Q: The target is a bacterial HicB family antitoxin from a type II toxin-antitoxin system, and the binder is a nanobody.

Target sequence: MNTMTYNGYHARIEFDAEDEVFFGKIAGISDVIGFHGDSVAELKKAFHEAVDDYLETCRKIGKEPQRPYSGKMMFRVAPEVHRRAALAAELSGKSLNQWAEEVLEEAADHFAEARLSA

Starting nanobody: QLQLQESGPGLVKPSETLSLTCTVSGGSVSSRYDWWGWIRQPPGKGLEWIGDIHYSGSTNYNPSLENRVTISVDTSKNQFSLKLSSVTAADTAVYYCARLLGPPSDGEPSLVRGQGTLVTVSS

This is the structural model for those sequences.
């Protein structure tokens, strides 16, 4: 595994050929948070500081910090699909969230298994 | 030393556009790693992030305001600006421009904020 992680955030490191520098960005969120360093140790330190500063700044200015893979998802679906999903959850004795999570997990697992079995 | 100064009308009529400019001195808006933005504080309430911009033109806006907000940058004047359309009394606040995000240095926070300017929305 070649990714740095800290406090639930992930870093992507790139080389900028024009400026001849390594820089990093926090992956998986739309806020652009960058950092740079001259060594692996400096990049890791800069990453941790960037995450800590991002979170503190968000707190100070009243902004909800973005999280990659927060577990919060929103879908716009046809009303008939919504009705059928809600009914299926009810008949299964589950909340809509519980039912949907199981369906999504099964679908994701099935996709991975299909690739490996082919 | 980096300094930011807000400018613009302090009184705006309802339904019109609030327009503010931030002049940056002691530094450049053309920084690769810095994000420049606007926050506001309505009377008696907490701070609310409005949005921010990178000098390349990339922007992030508060979802609750995004249909009314435009932030832009003028690198030749070392300035960035806020336009908030269709204002109401609820938009009365102290508005601050700021460097909101950038690489921290020696434990110093990246946030640098201007003095703030009161904008009142009133007939």
């Amino acid at each position: 595994m070649n990714t740095m992680t800290y406090n639930g955030y992930h870093a992507r490191i790139e080389f900028d050929a024009e400026d001849e520098v390594f820089f990093g960005k926090i992956a998986g969120i739309s806020d652009v948070i960058g950092f740079h360093g001259d060594s692996v140790a400096e990049l890791k330190k800069a990453f941790h500081e960037a995450v800590d500063d991002y979170l503190e700044t968000c707190r100070k200015i009243g902004k909800e910090p973005q999280r990659p893979y927060s577990g919060k998802m929103m879908f716009r679906v046809a009303p008939e699909v919504h009705r059928r999903a809600a009914l299926a959850a009810e008949l299964s004795g589950k909340s809509l969230n519980q039912w949907a999570e199981e369906v999504l997990e099964e679908a994701a697992d099935h996709f991975a298994e299909a690739r490996l079995s082919a | 030393q980096l300094q930011l100064q807000e400018s613009g009308p302090g009184l705006v009529k309802p339904s019109e556009t609030l327009s503010l400019t931030c002049t940056v001195s002691g530094g450049s808006v053309s920084s690769r790693y810095d994000w420049w933005g606007w926050i506001r504080q309505p009377p008696g309430k907490g701070l609310e992030w409005i949005g921010d911009i990178h000098y390349s033109g990339s922007t992030n806006y508060n979802p609750s305001l995004e249909n009314r907000v435009t932030i832009s940058v003028d690198t030749s004047k070392n300035q960035f600006s806020l336009k908030l359309s269709s204002v109401t009394a609820a938009d009365t606040a102290v508005y601050y421009c700021a460097r909101l995000l950038g690489p921290p240095s020696d434990g110093e926070p990246s946030l640098v904020r201007g003095q703030g300017t009161l904008v009142t929305v009133s007939s």

Where is the site?

A: It spans the target's helical stretch from Glu49 to Ile61, strand residues including Phe23, Gly34 and His36, and loops around Val32 and Lys63. Numbering is sequential along each chain, not by an antibody scheme. All structures and outcomes here are computed rather than measured.

Q: How does the first candidate fare, with L101H and L111F in CDR3?

A: It ranks far higher than the start and becomes the best design so far. The starting nanobody has no reliable placement on the target. Now its His101 lies against target Tyr54 and Thr57 and hydrogen-bonds to Lys63, while its Phe111 covers target Thr57 and Ile61. Both rings plausibly suit the helix surface, and histidine adds a polar group that leucine lacks, but their contributions cannot be separated.

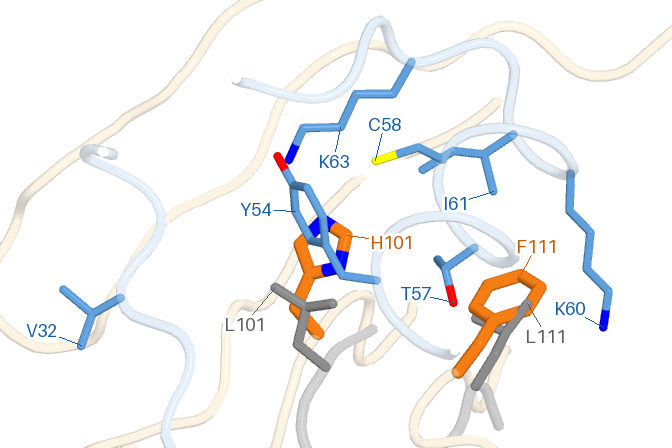
L101H and L111F are shown with old side chains gray, new ones orange and target residues, including Tyr54, Thr57, Ile61 and Lys63, blue. These views use one predicted model apiece and draw its polar contacts as dashes; only those that persist from model to model count as bonds in the text.

Q: What about adding D52Y and N60Y in CDR2?

A: The pair ranks far lower and is dropped. Binder Asp52 forms a salt bridge with target Lys63, despite the like charge of target Asp31 nearby, and binder Asn60 hydrogen-bonds to target Ser30, Asp31 and Gln66. With the tyrosines, no dependable binding arrangement emerges. Two bulky rings may not fit this polar network.

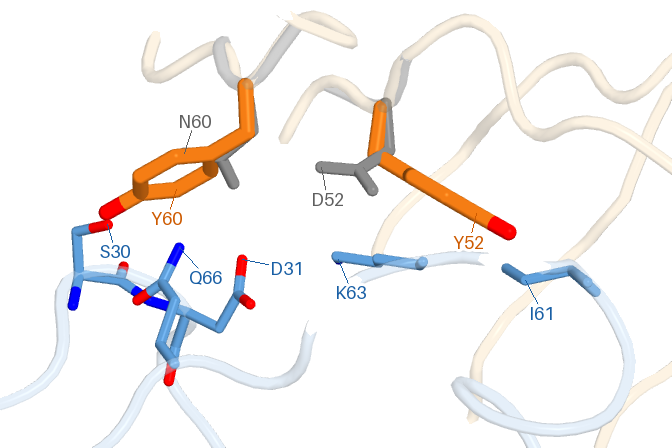
D52Y and N60Y are laid onto the earlier pose, near target Ser30, Asp31, Lys63 and Gln66.

Q: And P104I in CDR3?

A: It is computed to be unfavorable, so proline stays. Binder Pro104 touches target Glu49, Ala50 and Asp53. Isoleucine misses Ala50, and the neighboring binder Pro103 loses target Gly34. Proline's rigidity may help shape the loop in this design.

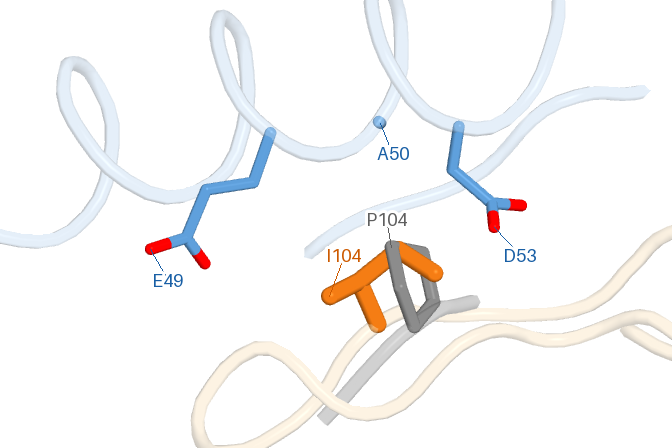
P104I is shown beside target Glu49, Ala50 and Asp53.

Q: What does P104F do at the same spot?

A: It ranks far worse. Phenylalanine keeps proline's partners and adds a backbone hydrogen bond with target Gly34. However, binder Pro103 loses that glycine, and binder Asn60 loses its bonds to target Ser30 and Gln66. The local gain seems to come with a shift elsewhere in the interface.

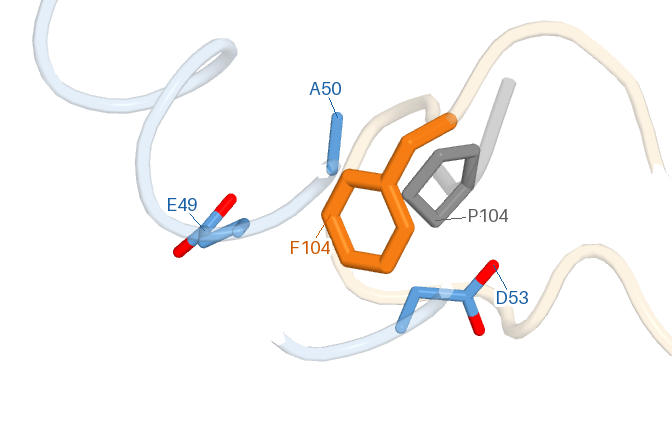
P104F is shown with target Glu49, Ala50 and Asp53.

Q: How about G107Y, further along CDR3?

A: That mutation is predicted to be harmful. Binder Gly107 only grazes target Glu49, and tyrosine finds no lasting partner. Meanwhile, binder Tyr33 loses target Lys25, and binder Ser110 loses its backbone hydrogen bond to target Asp53. The loop may need glycine's flexibility.

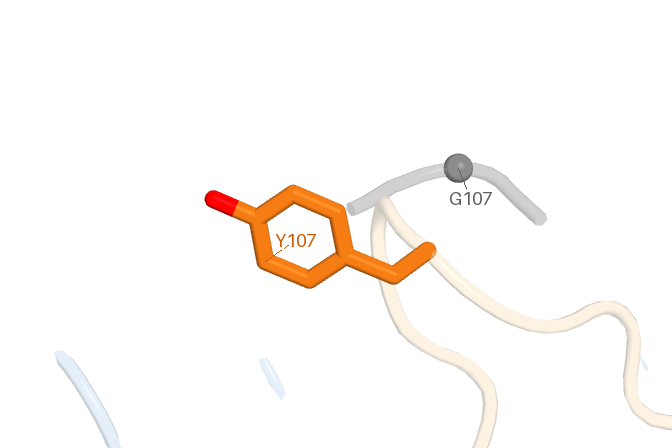
G107Y is shown with the old binder laid onto the new pose and no target residue close enough to draw.

Q: What happens with Y33F in CDR1?

A: It ranks higher and is carried forward. Binder Tyr33 rests on target Phe23, Lys25 and Gly34, whereas phenylalanine exchanges Lys25 for Val32. Removing the hydroxyl may let the ring settle on a more nonpolar patch. The gain comes even though binder Asn60 loses its bond to target Ser30.

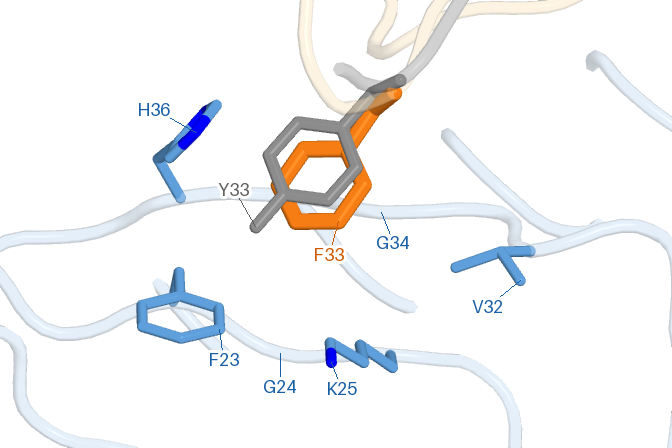
Y33F is shown among target Phe23, Lys25, Val32 and Gly34.

Q: And N60I in CDR2 with L100M in CDR3?

A: This candidate is far inferior by the score. In the best design so far, binder Asn60 hydrogen-bonds to target Asp31 and Gln66, and binder Leu100 meets target Ile61. The variant cannot be placed with confidence. Isoleucine's side chain cannot make those bonds, a plausible cause, though methionine may also contribute.

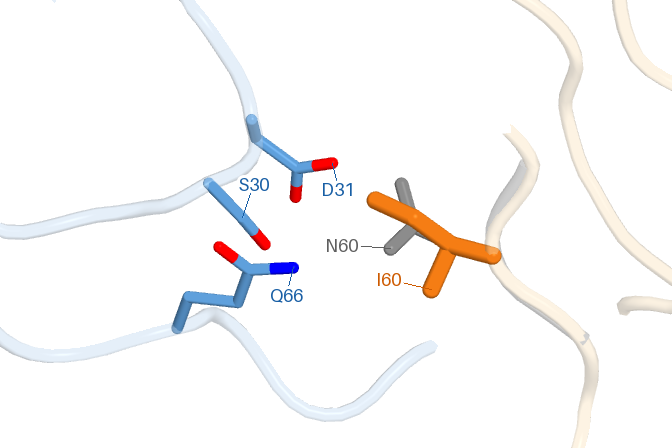
N60I is laid onto the earlier pose beside target Ser30, Asp31 and Gln66.

Q: What is the effect of S110R in CDR3?

A: It ranks lower. Binder Ser110 hydrogen-bonds to target Asp53 through both backbone and side chain. Arginine instead lies along target Ala50 and Asp53 and bonds to the backbone of Gly34, forming no salt bridge. Binder Asn60 regains target Ser30, but binder Pro103 and Pro104 lose contacts with target Gly34, Glu49 and Ala50. The long side chain probably displaces its own loop.

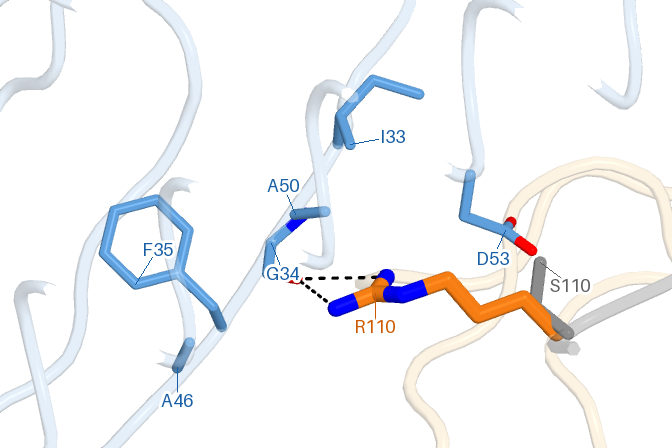
S110R is shown near target Gly34, Ala50 and Asp53.

Q: How do F33N in CDR1 and P103N in CDR3 do together?

A: They are computed to be strongly unfavorable. Binder Phe33 covers target Phe23, Val32 and Gly34, while asparagine reaches only Gly34. Binder Asn103 trades proline's packing against target Gly34 and His36 for a hydrogen bond to His36. Binder His101 also loses target Thr57, and binder Ser110 its backbone bond to target Asp53. The new polar contact apparently cannot replace so much packing.

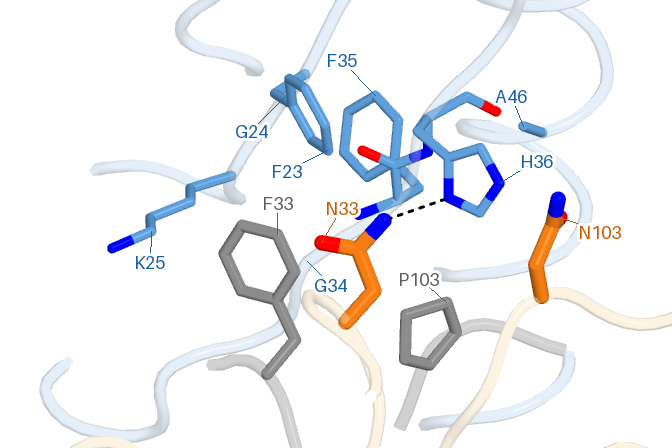
F33N and P103N are shown with target Phe23, Gly34 and His36.

Q: What of L100Y with F111A, both in CDR3?

A: The candidate ranks far worse. Binder Leu100 and Phe111 touch target Ile61 and Thr57 respectively, and after the mutations no convincing pose remains. Tyrosine may crowd the helix, alanine may leave a gap, or both.

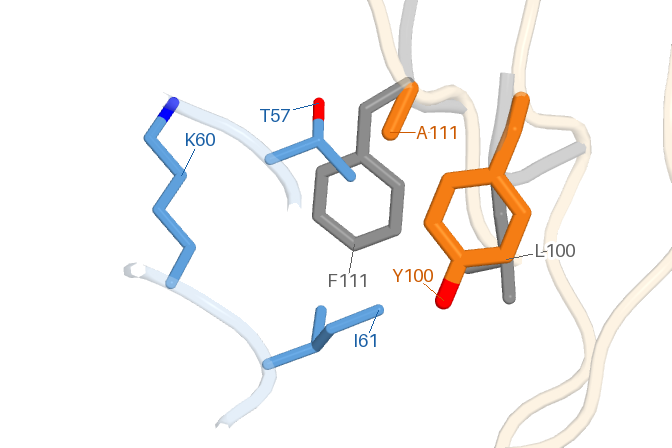
L100Y and F111A are laid onto the earlier pose by target Thr57, Lys60 and Ile61.

Q: And F33L with F111M?

A: This pair is predicted to be harmful. Binder Leu33 keeps target Gly34 but loses Phe23 and Val32, while binder Met111 retains the contact with target Thr57. Both replacements are hydrophobic, which suggests that a broad, flat ring matters at one position at least.

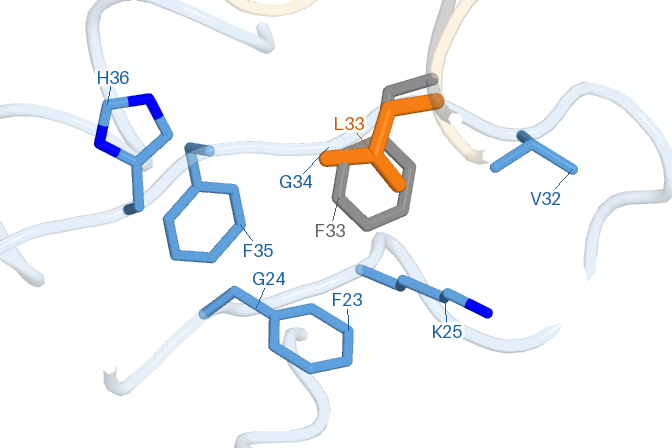
F33L is shown near target Phe23, Val32 and Gly34.

Q: What about W35I in CDR1 together with P104I?

A: The combination is superior by the score and becomes the best design so far. Binder Trp35 lies against target Asp31 and hydrogen-bonds to the backbone of Val32. The smaller Ile35 instead packs against that valine, as binder His54 now does too. Binder Ile104 touches target Glu49 and Asp53 but not Ala50, and binder Pro103 again loses target Gly34. Since P104I alone ranks lower in an earlier background, W35I may drive the gain, but no candidate isolates it.

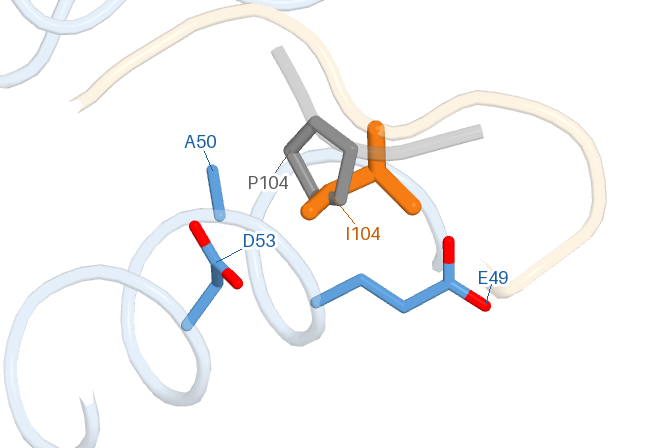
P104I is shown next to target Glu49, Ala50 and Asp53.

Q: From there, how do H54L in CDR2 and H101L in CDR3 fare?

A: They rank lower, so both histidines stay. Binder Leu54 still touches target Val32. Binder Leu101 keeps target Ile33 and Tyr54, swaps Thr57 for Asp53, and loses the hydrogen bond to Lys63. Binder Ile35 picks up target Asp31. The missing bond is a reasonable suspect, although either mutation could be responsible.

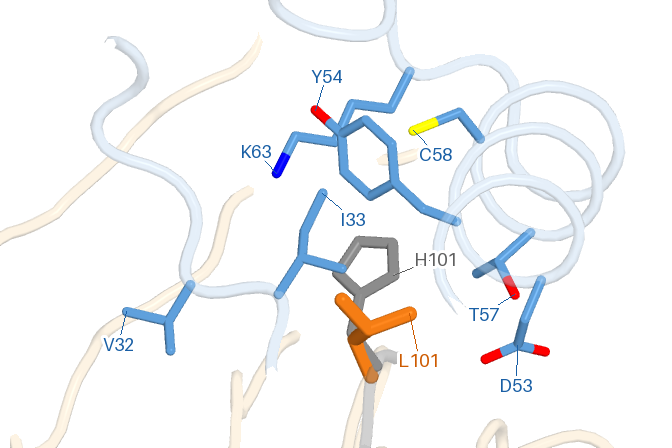
H101L is shown among target Ile33, Asp53, Tyr54, Thr57 and Lys63.

Q: What do F33Y and F111L do?

A: They are computed to be unfavorable. Binder Phe33 now contacts target Val32, Gly34 and His36, and tyrosine exchanges Val32 for Phe23. Binder Leu111 keeps target Thr57 but lacks phenylalanine's contact with Ile61. Each mutation gives up a nonpolar partner, which may explain the decline.

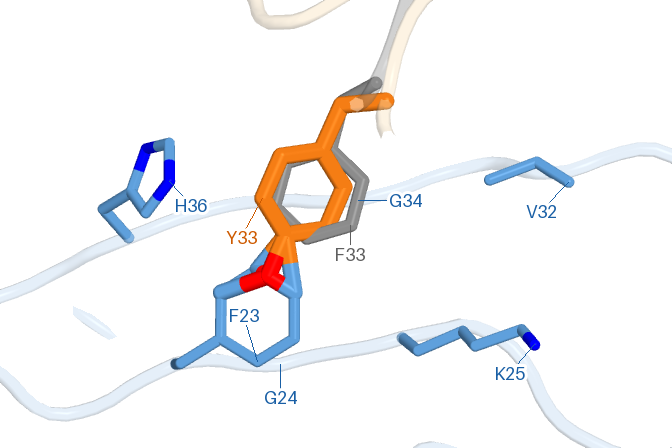
F33Y is shown with target Phe23, Val32, Gly34 and His36.

Q: And I104F with F111L?

A: That candidate ranks worse. Binder Phe104 reaches the same target residues as isoleucine, Glu49 and Asp53, so its bulk adds no partner. Binder Leu111 again misses target Ile61, and binder Phe33 loses target Val32. Reduced hydrophobic contact is a likely cost, though neither mutation can be singled out.

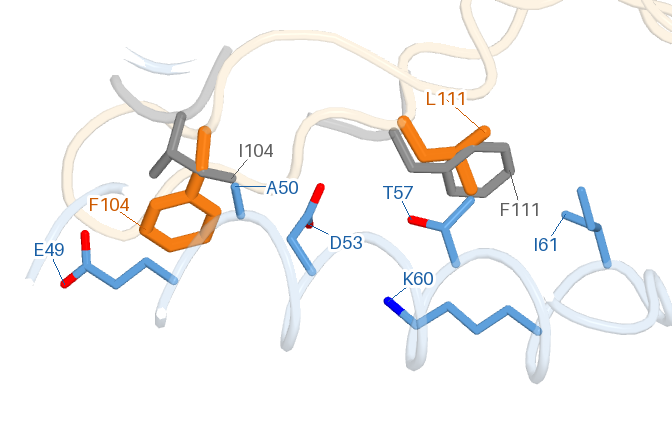
I104F and F111L are shown along target Glu49, Asp53, Thr57 and Ile61.

Q: Which design is best overall?

A: The one carrying Y33F, W35I, L101H, P104I and L111F. It ranks far higher than the start, and its predicted interface is moderately confident.

Final sequence: QLQLQESGPGLVKPSETLSLTCTVSGGSVSSRFDIWGWIRQPPGKGLEWIGDIHYSGSTNYNPSLENRVTISVDTSKNQFSLKLSSVTAADTAVYYCARLHGPISDGEPSFVRGQGTLVTVSS

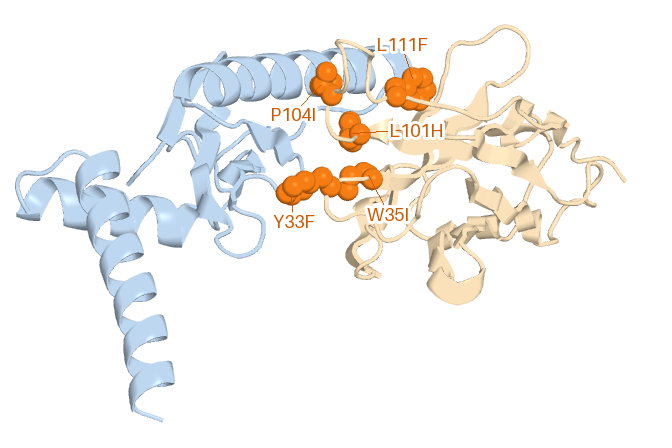
The whole final complex is shown with the target pale blue, the binder pale orange and side chains that differ from the start as orange spheres.

Q: What does this target want from a binder?

A: The predictions favor nonpolar cover over two patches. Around target Val32, the binder offers Phe33, Ile35 and His54, with phenylalanine preferred to tyrosine at 33. Around target Ile61, it offers Leu100 and the ring of Phe111, backed by framework Ile39, Leu47 and Trp49.

They also favor compact polar partners: binder Asp52 and His101 for target Lys63, binder Asn60 for target Asp31, and binder Ser110 for target Asp53. Binder position 104 takes proline, or isoleucine in the company of Ile35.

The predictions argue against phenylalanine at binder position 104, tyrosine at 107 and arginine at 110, all of which disturb contacts elsewhere. On evidence from paired mutations only, they also discourage removing the rings at 33 and 111, or replacing the polar side chains at 52, 60 and 101 with bulky or nonpolar ones.